# Fitting a two-helix minibinder to a TetR-type protein

The surface covered by this binder is largely helical, with hydrophobic and aromatic side chains interspersed with lysines, glutamates and an arginine. It belongs to the target, a bacterial HTH tetR-type domain-containing protein. The binder has 64 residues and lays two helices, joined by a loop, against it.

Target sequence: MDKERILKATLDVYKEKGIKFRMDDIAKELSISKKTIYVIFKDKKALINEMVDYCFDSIKECEKEVIEDRSLSTIDKIKKILGVMPSTYADIDLTQLYVLKEKYPLTYKKVEARLESGWEVTMKLLEQGQEEGVIRNVSLPLFKSIFEASLEQFFKRDVLVRSHLTYNEALTEIVSILVEGIRVKEND

Starting design: MASIGLFQALNIASVLLEEYQEEVESSDGDGFDSDDARDLLNAILSLLAMIVDYIEERRRRRRR

Here is the predicted structure of the unmutated complex.
Amino acid sequence: MDKERILKATLDVYKEKGIKFRMDDIAKELSISKKTIYVIFKDKKALINEMVDYCFDSIKECEKEVIEDRSLSTIDKIKKILGVMPSTYADIDLTQLYVLKEKYPLTYKKVEARLESGWEVTMKLLEQGQEEGVIRNVSLPLFKSIFEASLEQFFKRDVLVRSHLTYNEALTEIVSILVEGIRVKEND
Amino acid sequence: MASIGLFQALNIASVLLEEYQEEVESSDGDGFDSDDARDLLNAILSLLAMIVDYIEERRRRRRR
């Protein structure tokens, strides 16, 4: 519990002061001693590692809650995992990706590989939808390829999207189009 | 969207964390000894801020 408060305060301090924030800044934000923080986190590196672990655990809990929600149809679960929450988009997602792509091409290649493999939960839901008869008998690898190609266009043209539509608004529409395109209609 | 961006952010953060840990292990100090470590850390923290904001917003909505 105290660990989580320190992690959240760290991100608030980061948003204000950028990467040069100090442990003293976190202590001031929480009105506690720097010694209290150091009892829990040896240094800034340990703090960052724990922050990443916290985010991974939190996201997995969110996914699990959706999967286990008995009030949601399989189609609804797919839409929620893909997530059409345009108000929650990040200011920084595209800028950080372009920094990686230009300065660190080998690291960016590893990122591309991880994005390719990150479909496990959605693929299981799509397969379940086919077993339930709510998703048409389509090639799921093809659906994945179409979706990935659509996302790739946004990375190539994020400046144009940002000028007239938010990146998230455009992706929300793509998710809607593709999921409705594979859904079984009542007359089918 | 947020879920697509969140899903991508999770996978990106995983790669960045691995690279950051390697960079820090090859250097001395708190992980600010090289430009690469600083760039990676800044990317990680930017993504984490977005992820935590989303998680907190989702928790508030569920409490209604």

Every structure and every verdict on binding here comes from computation, not measurement. Each step makes one or more changes to the working design, the best one so far, and is compared with it.

## Step 1: F32E

With F32E in the binder's loop, predicted binding is essentially unchanged. The phenylalanine rests on target I19 and K44, whereas glutamate only grazes K44. The ring's packing appears to contribute little, and the working design stays as it is.

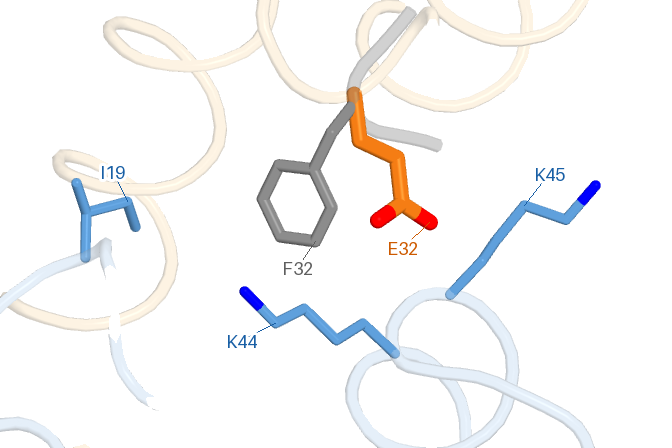
F32E beside target I19, K44 and K45, with the old side chain gray, the new one orange and target residues blue. The close-ups each come from a single predicted structure, whose polar contacts are dashed; the discussion ignores those that don't recur across predictions.

## Step 2: V15I and E19Y

V15I and E19Y, both in helix 1, come out behind in the prediction and are dropped. V15 sits against target K110, V111 and R114, while E19 forms a salt bridge with K110. Tyrosine removes that negative charge, a plausible cost, but the variant cannot be placed reliably and neither change is isolated.

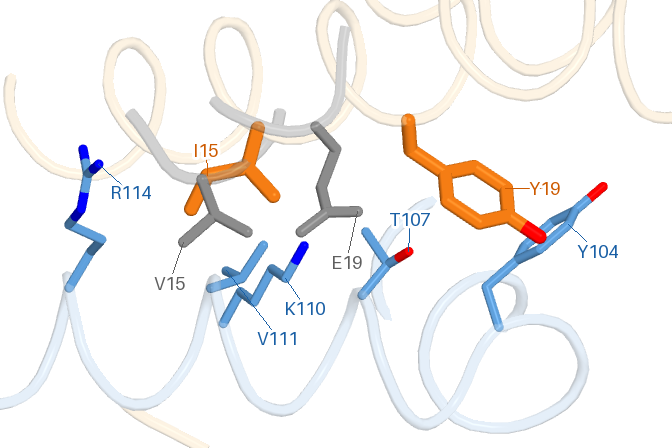
V15I and E19Y with target T107, K110, V111 and R114.

## Step 3: V15S, S46N and I51V

Predicted binding is weaker with V15S, S46N and I51V, so none is kept. Besides the packing of V15, this step involves two helix 2 contacts: the hydrogen bond from S46 to target Y14, and I51 against target C55 and I59. Smaller side chains at 15 and 51 might loosen the fit, but the modelled complex is too uncertain to tell.

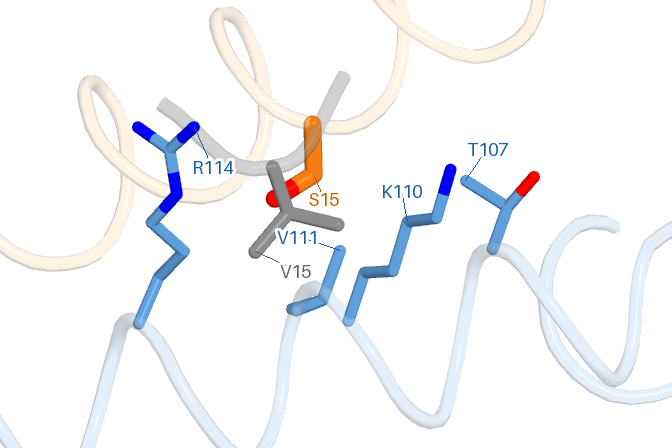
V15S near target T107, K110, V111 and R114.

## Step 4: D35P and L45Y

The helix 2 pair D35P and L45Y ranks far worse and is discarded. D35 only brushes target Y104, whereas L45 lies against target Y14 and F21. Tyrosine may be too large or polar for that site, and proline may disturb the backbone. No dependable structure emerges to separate these possibilities.

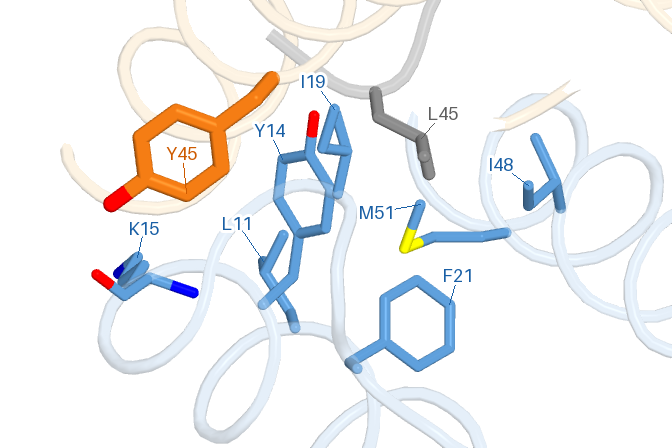
L45Y among target L11, Y14, F21, I48 and M51.

## Step 5: F7W

F7W in helix 1 improves predicted binding. Phenylalanine rests on target G118. Tryptophan keeps that contact, spreads over target F56, I59, K60 and E63, and hydrogen-bonds to E63. The indole offers both a broader face and an NH donor that phenylalanine lacks, which probably explains the gain. W7 enters the working design.

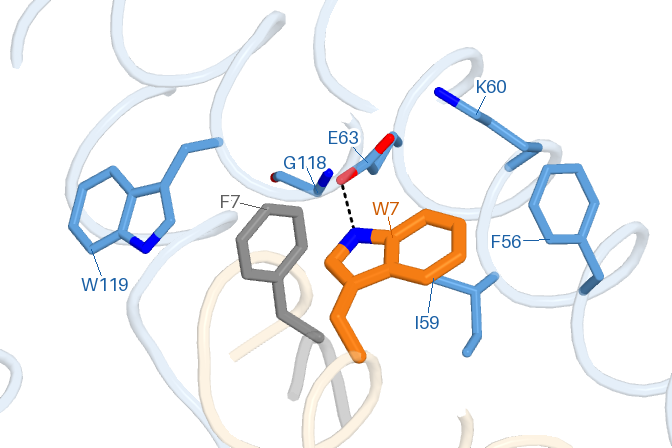
F7W with target F56, I59, K60, E63 and G118.

## Step 6: V15A and Q21N

V15A and Q21N in helix 1 leave predicted binding about where it is. Alanine retains only a light touch on target T107 and V111, where valine packs, and asparagine meets target K45 as glutamine does. The bulk of V15 seems dispensable here. Neither change is carried forward.

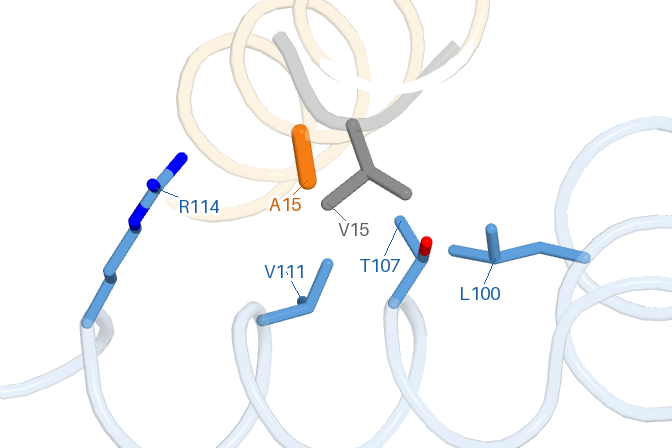
V15A facing target L100, T107, V111 and R114.

## Step 7: Q8I, N11T and E18Y

Together, Q8I, N11T and E18Y in helix 1 are expected to hurt, and they are set aside. Isoleucine keeps the contact with target L115, and threonine touches target V111 and L115 as well as R114. E18, paired with target K110 in the current model, gives way to a tyrosine with no steady partner. The lost salt bridge is a reasonable suspect, though the other changes also alter polar groups.

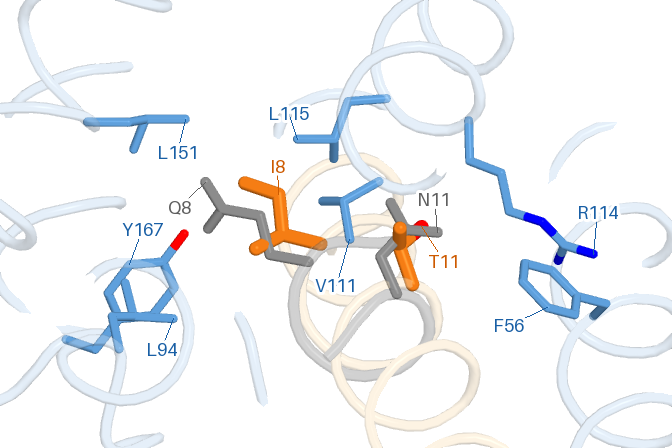
N11T and Q8I near target V111, R114, L115 and L151.

## Step 8: W7F, V15L and A37N

Combining W7F, V15L and A37N reduces predicted binding. Phenylalanine holds on to target F56 but loses tryptophan's wider packing and its hydrogen bond to target E63. Leucine at 15 still meets target T107 and V111, and position 37 has no stable contact in either form. Given step 5, the reversal at 7 is the likeliest cause. The working design stands.

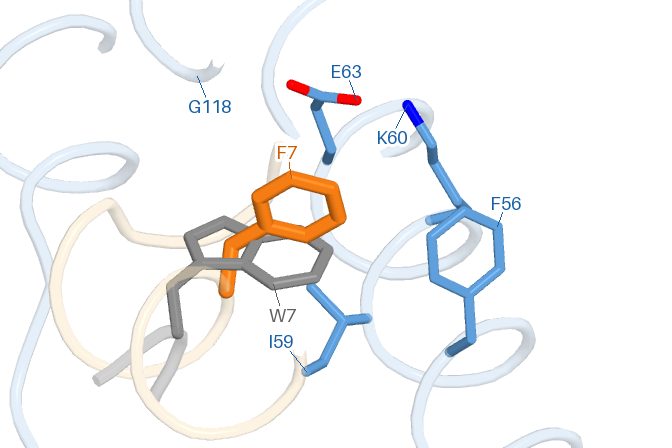
W7F beside target F56, I59, K60, E63 and G118.

## Step 9: R38A, L48K and I55L

R38A, L48K and I55L in helix 2 come out far behind in the prediction and are rejected. R38 leans on target I19, I55 on target S58, and L48 on the nonpolar target pair M51 and V52. Burying a lysine's charge there would be costly, but this remains an inference, since the changes come together and the variant's placement is unreliable.

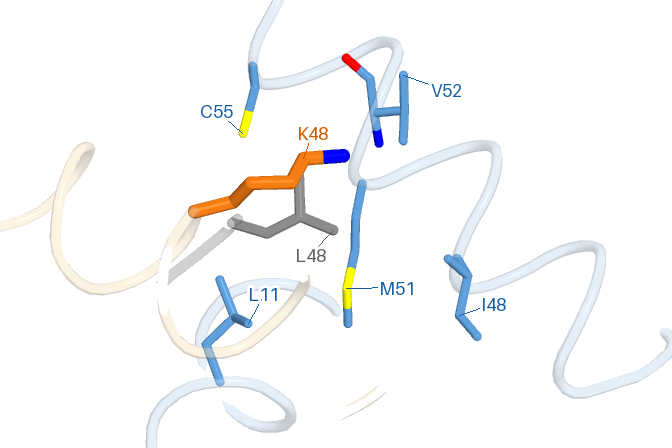
L48K, with the variant laid onto the earlier design's pose, near target M51, V52 and C55.

## Step 10: E25D and D36E

Predicted binding is stronger with E25D and D36E, and both are adopted. In helix 1, position 25 keeps its salt bridge with target K45. In helix 2, D36 has no steady partner, whereas E36 lies against target Y104, makes a backbone hydrogen bond with it and also hydrogen-bonds to target T107. Glutamate's extra methylene plausibly supplies the reach, although D36E is not tested alone.

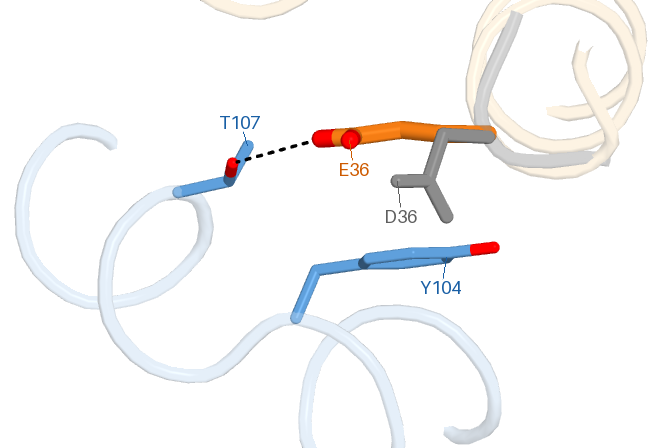
D36E, with the old binder laid onto the new pose, beside target Y104 and T107.

## Step 11: S3I and I4Q

S3I and I4Q, at the start of helix 1, come out ahead in the prediction and join the working design. Isoleucine at 3 gives up serine's side-chain hydrogen bond to target I81 and adds packing against target C62. Glutamine at 4 loses target F147 but stays against L82 and W119, adding hydrogen bonds to target T122 and the S117 backbone. Both positions keep their backbone bonds to I81. The gain may reflect the new packing, the satisfied amide, or both.

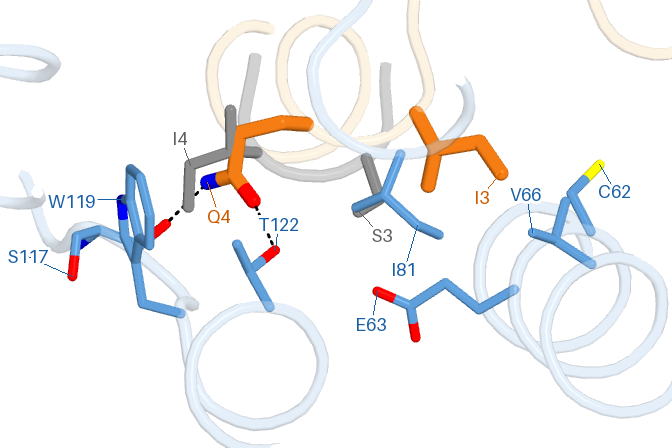
I4Q and S3I with target C62, I81, S117, W119 and T122.

## Step 12: V15S

On its own, V15S makes no clear difference to predicted binding and is not retained. Valine contacts target V111 and R114, while serine stays against V111 and hydrogen-bonds to its backbone. As in step 6, a small side chain appears acceptable here.

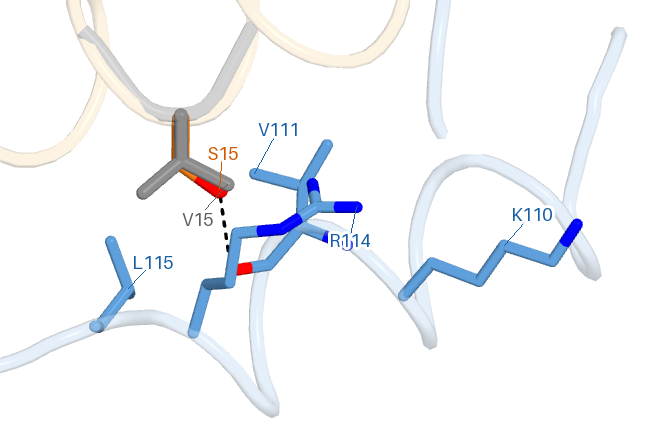
V15S alongside target K110, V111, R114 and L115.

## Step 13: F32E and R58F

F32E with R58F ranks level with the working design, which is kept. Glutamate again makes only glancing contact with target K44. Late in helix 2, phenylalanine keeps target C62 and exchanges arginine's salt bridge with target E65 for packing on E65, V66 and M85. The gains and losses may roughly cancel.

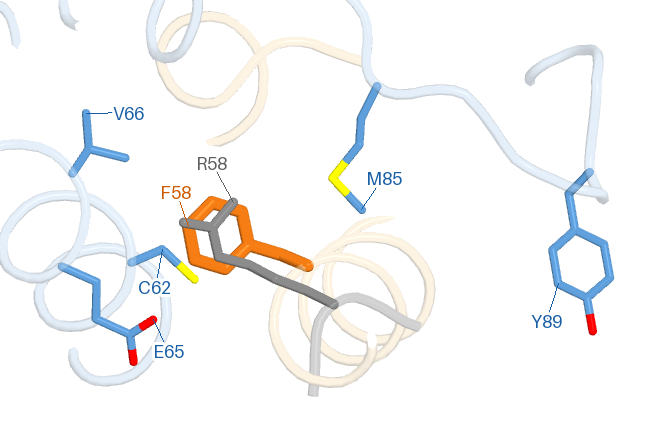
R58F among target C62, E65, V66 and M85.

## Step 14: L16I, I55N and E57T

Predicted binding is much weaker with L16I, I55N and E57T, and all are dropped. Isoleucine at 16 keeps target L100 but loses V111. Asparagine at 55 replaces packing on target S58 with hydrogen bonds to target Y54 and S58, and position 57 loses a faint contact with target Y89. The whole binder also shifts, so lost hydrophobic fit is a possible explanation that cannot be pinned on one site.

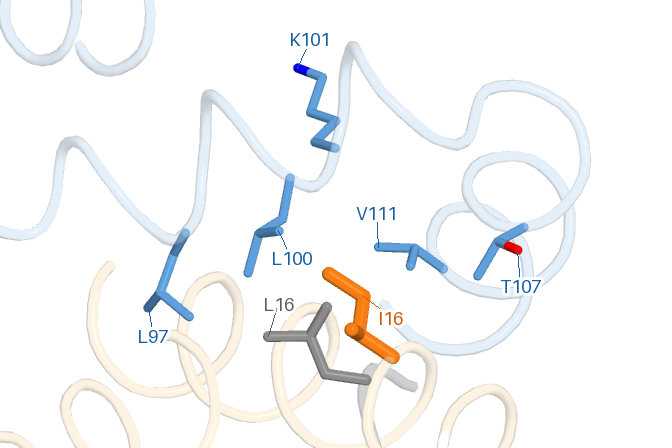
L16I near target L97, L100, T107 and V111.

## Step 15: S46N

S46N leaves predicted binding effectively unchanged and is not adopted. Serine now only skims target Y14 and Q96, and the larger asparagine settles against Q96 without evident benefit. Since V15S is also neutral alone, suspicion for step 3 moves toward I51V, although the working design has changed in between.

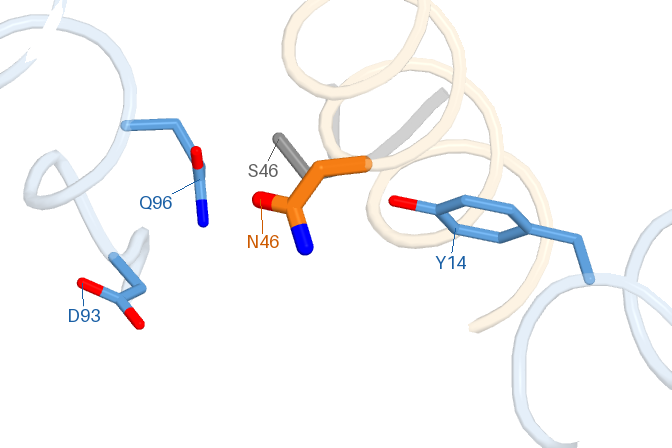
S46N with target Y14, D93 and Q96.

## Step 16: A2S, D35E and R58F

A2S, D35E and R58F together are expected to help, and all are carried forward. Near the N terminus, serine keeps alanine's contacts with target L82 and G83 and adds a hydrogen bond to the L82 backbone. E35 forms a salt bridge with target K103, where D35 has a backbone hydrogen bond to target Y104. F58 again trades a salt bridge for packing, lying on target C62, E65 and M85. Its neutral showing in step 13 hints that the other changes matter, but does not prove it.

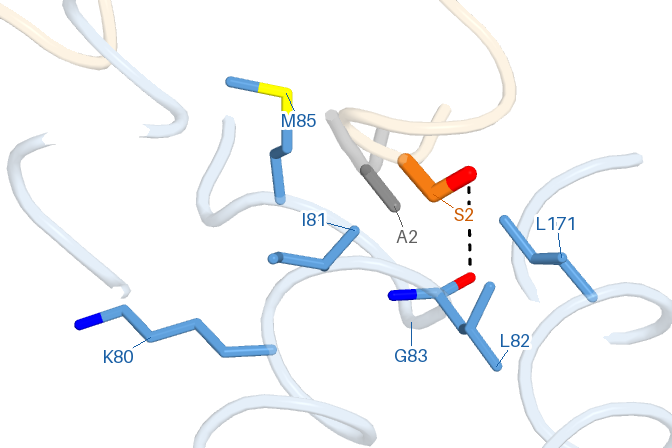
A2S beside target I81, L82, G83 and M85.

## Step 17: D53E

With D53E in helix 2, the prediction is about the same. Either acid forms a salt bridge with target K15 and rests on target Y89, so extra length seems to offer nothing where the partner is already within reach. D53 stays.

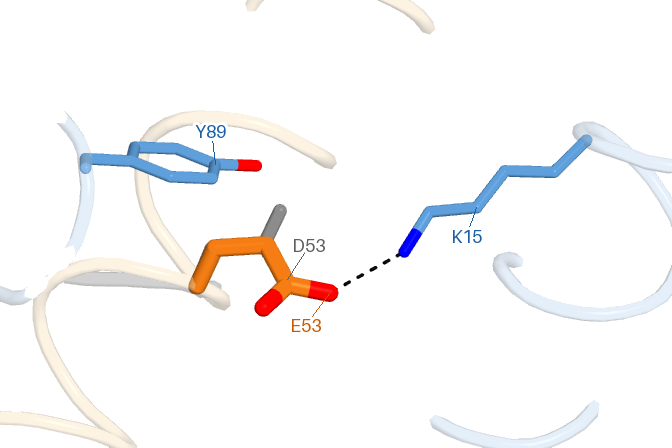
D53E with target K15 and Y89.

## Step 18: L17F and Q21R

L17F and Q21R in helix 1 rank neither better nor worse and are left out. Phenylalanine keeps leucine's contacts with target I48 and N49 and adds K45. Arginine scarcely meets K45, on which glutamine rests, perhaps because both are positively charged. The effects may be small or may offset each other.

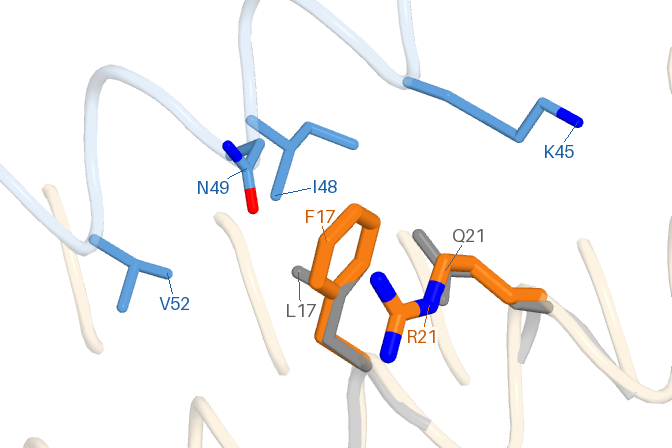
L17F and Q21R near target K45, I48, N49 and V52.

## The final design

The best design overall is the one from step 16. It carries A2S, S3I, I4Q, F7W, E25D, D35E, D36E and R58F, ranks far better than the start in the prediction, and has a confidently modelled interface.

Final sequence: MSIQGLWQALNIASVLLEEYQEEVDSSDGDGFDSEEARDLLNAILSLLAMIVDYIEEFRRRRRR

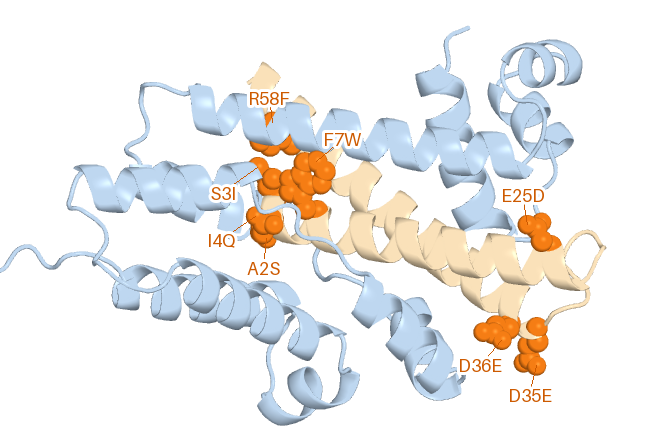
The whole final complex, with the target pale blue, the binder pale orange and side chains that differ from the start as orange spheres.

## What this target wants from a binder

On helix 1, the predictions favor tryptophan at 7, which covers target F56, I59 and K60 and donates a hydrogen bond to E63. This is the only gain traced to a single change. As parts of combinations, they also favor a hydroxyl at 2, a hydrophobic side chain at 3 and an amide at 4, gathered around target I81 and L82.

Along helix 2, the favored designs keep aliphatic residues at 45, 48, 51 and 55, facing target Y14, F21 and the stretch from M51 to I59. They also keep helix 1's leucine at 16 against target L100. Acidic side chains serve the polar regions: binder positions 18 and 19 face target K110 and R114, while 35, 36 and 39 face target K103, Y104 and T107, with glutamate at 35 and 36 in the best design.

The predictions disfavor combinations that put a charge or polar group at 45, 48 or 55, replace the acid at 18 or 19 with tyrosine, or shrink the side chain at 7 or 51, though each warning rests on changes made in groups. They are largely indifferent to alanine or serine at 15, glutamate at 32 or 53, asparagine at 46 and the changes tried at 17 and 21. An added contact alone does not ensure stronger predicted binding.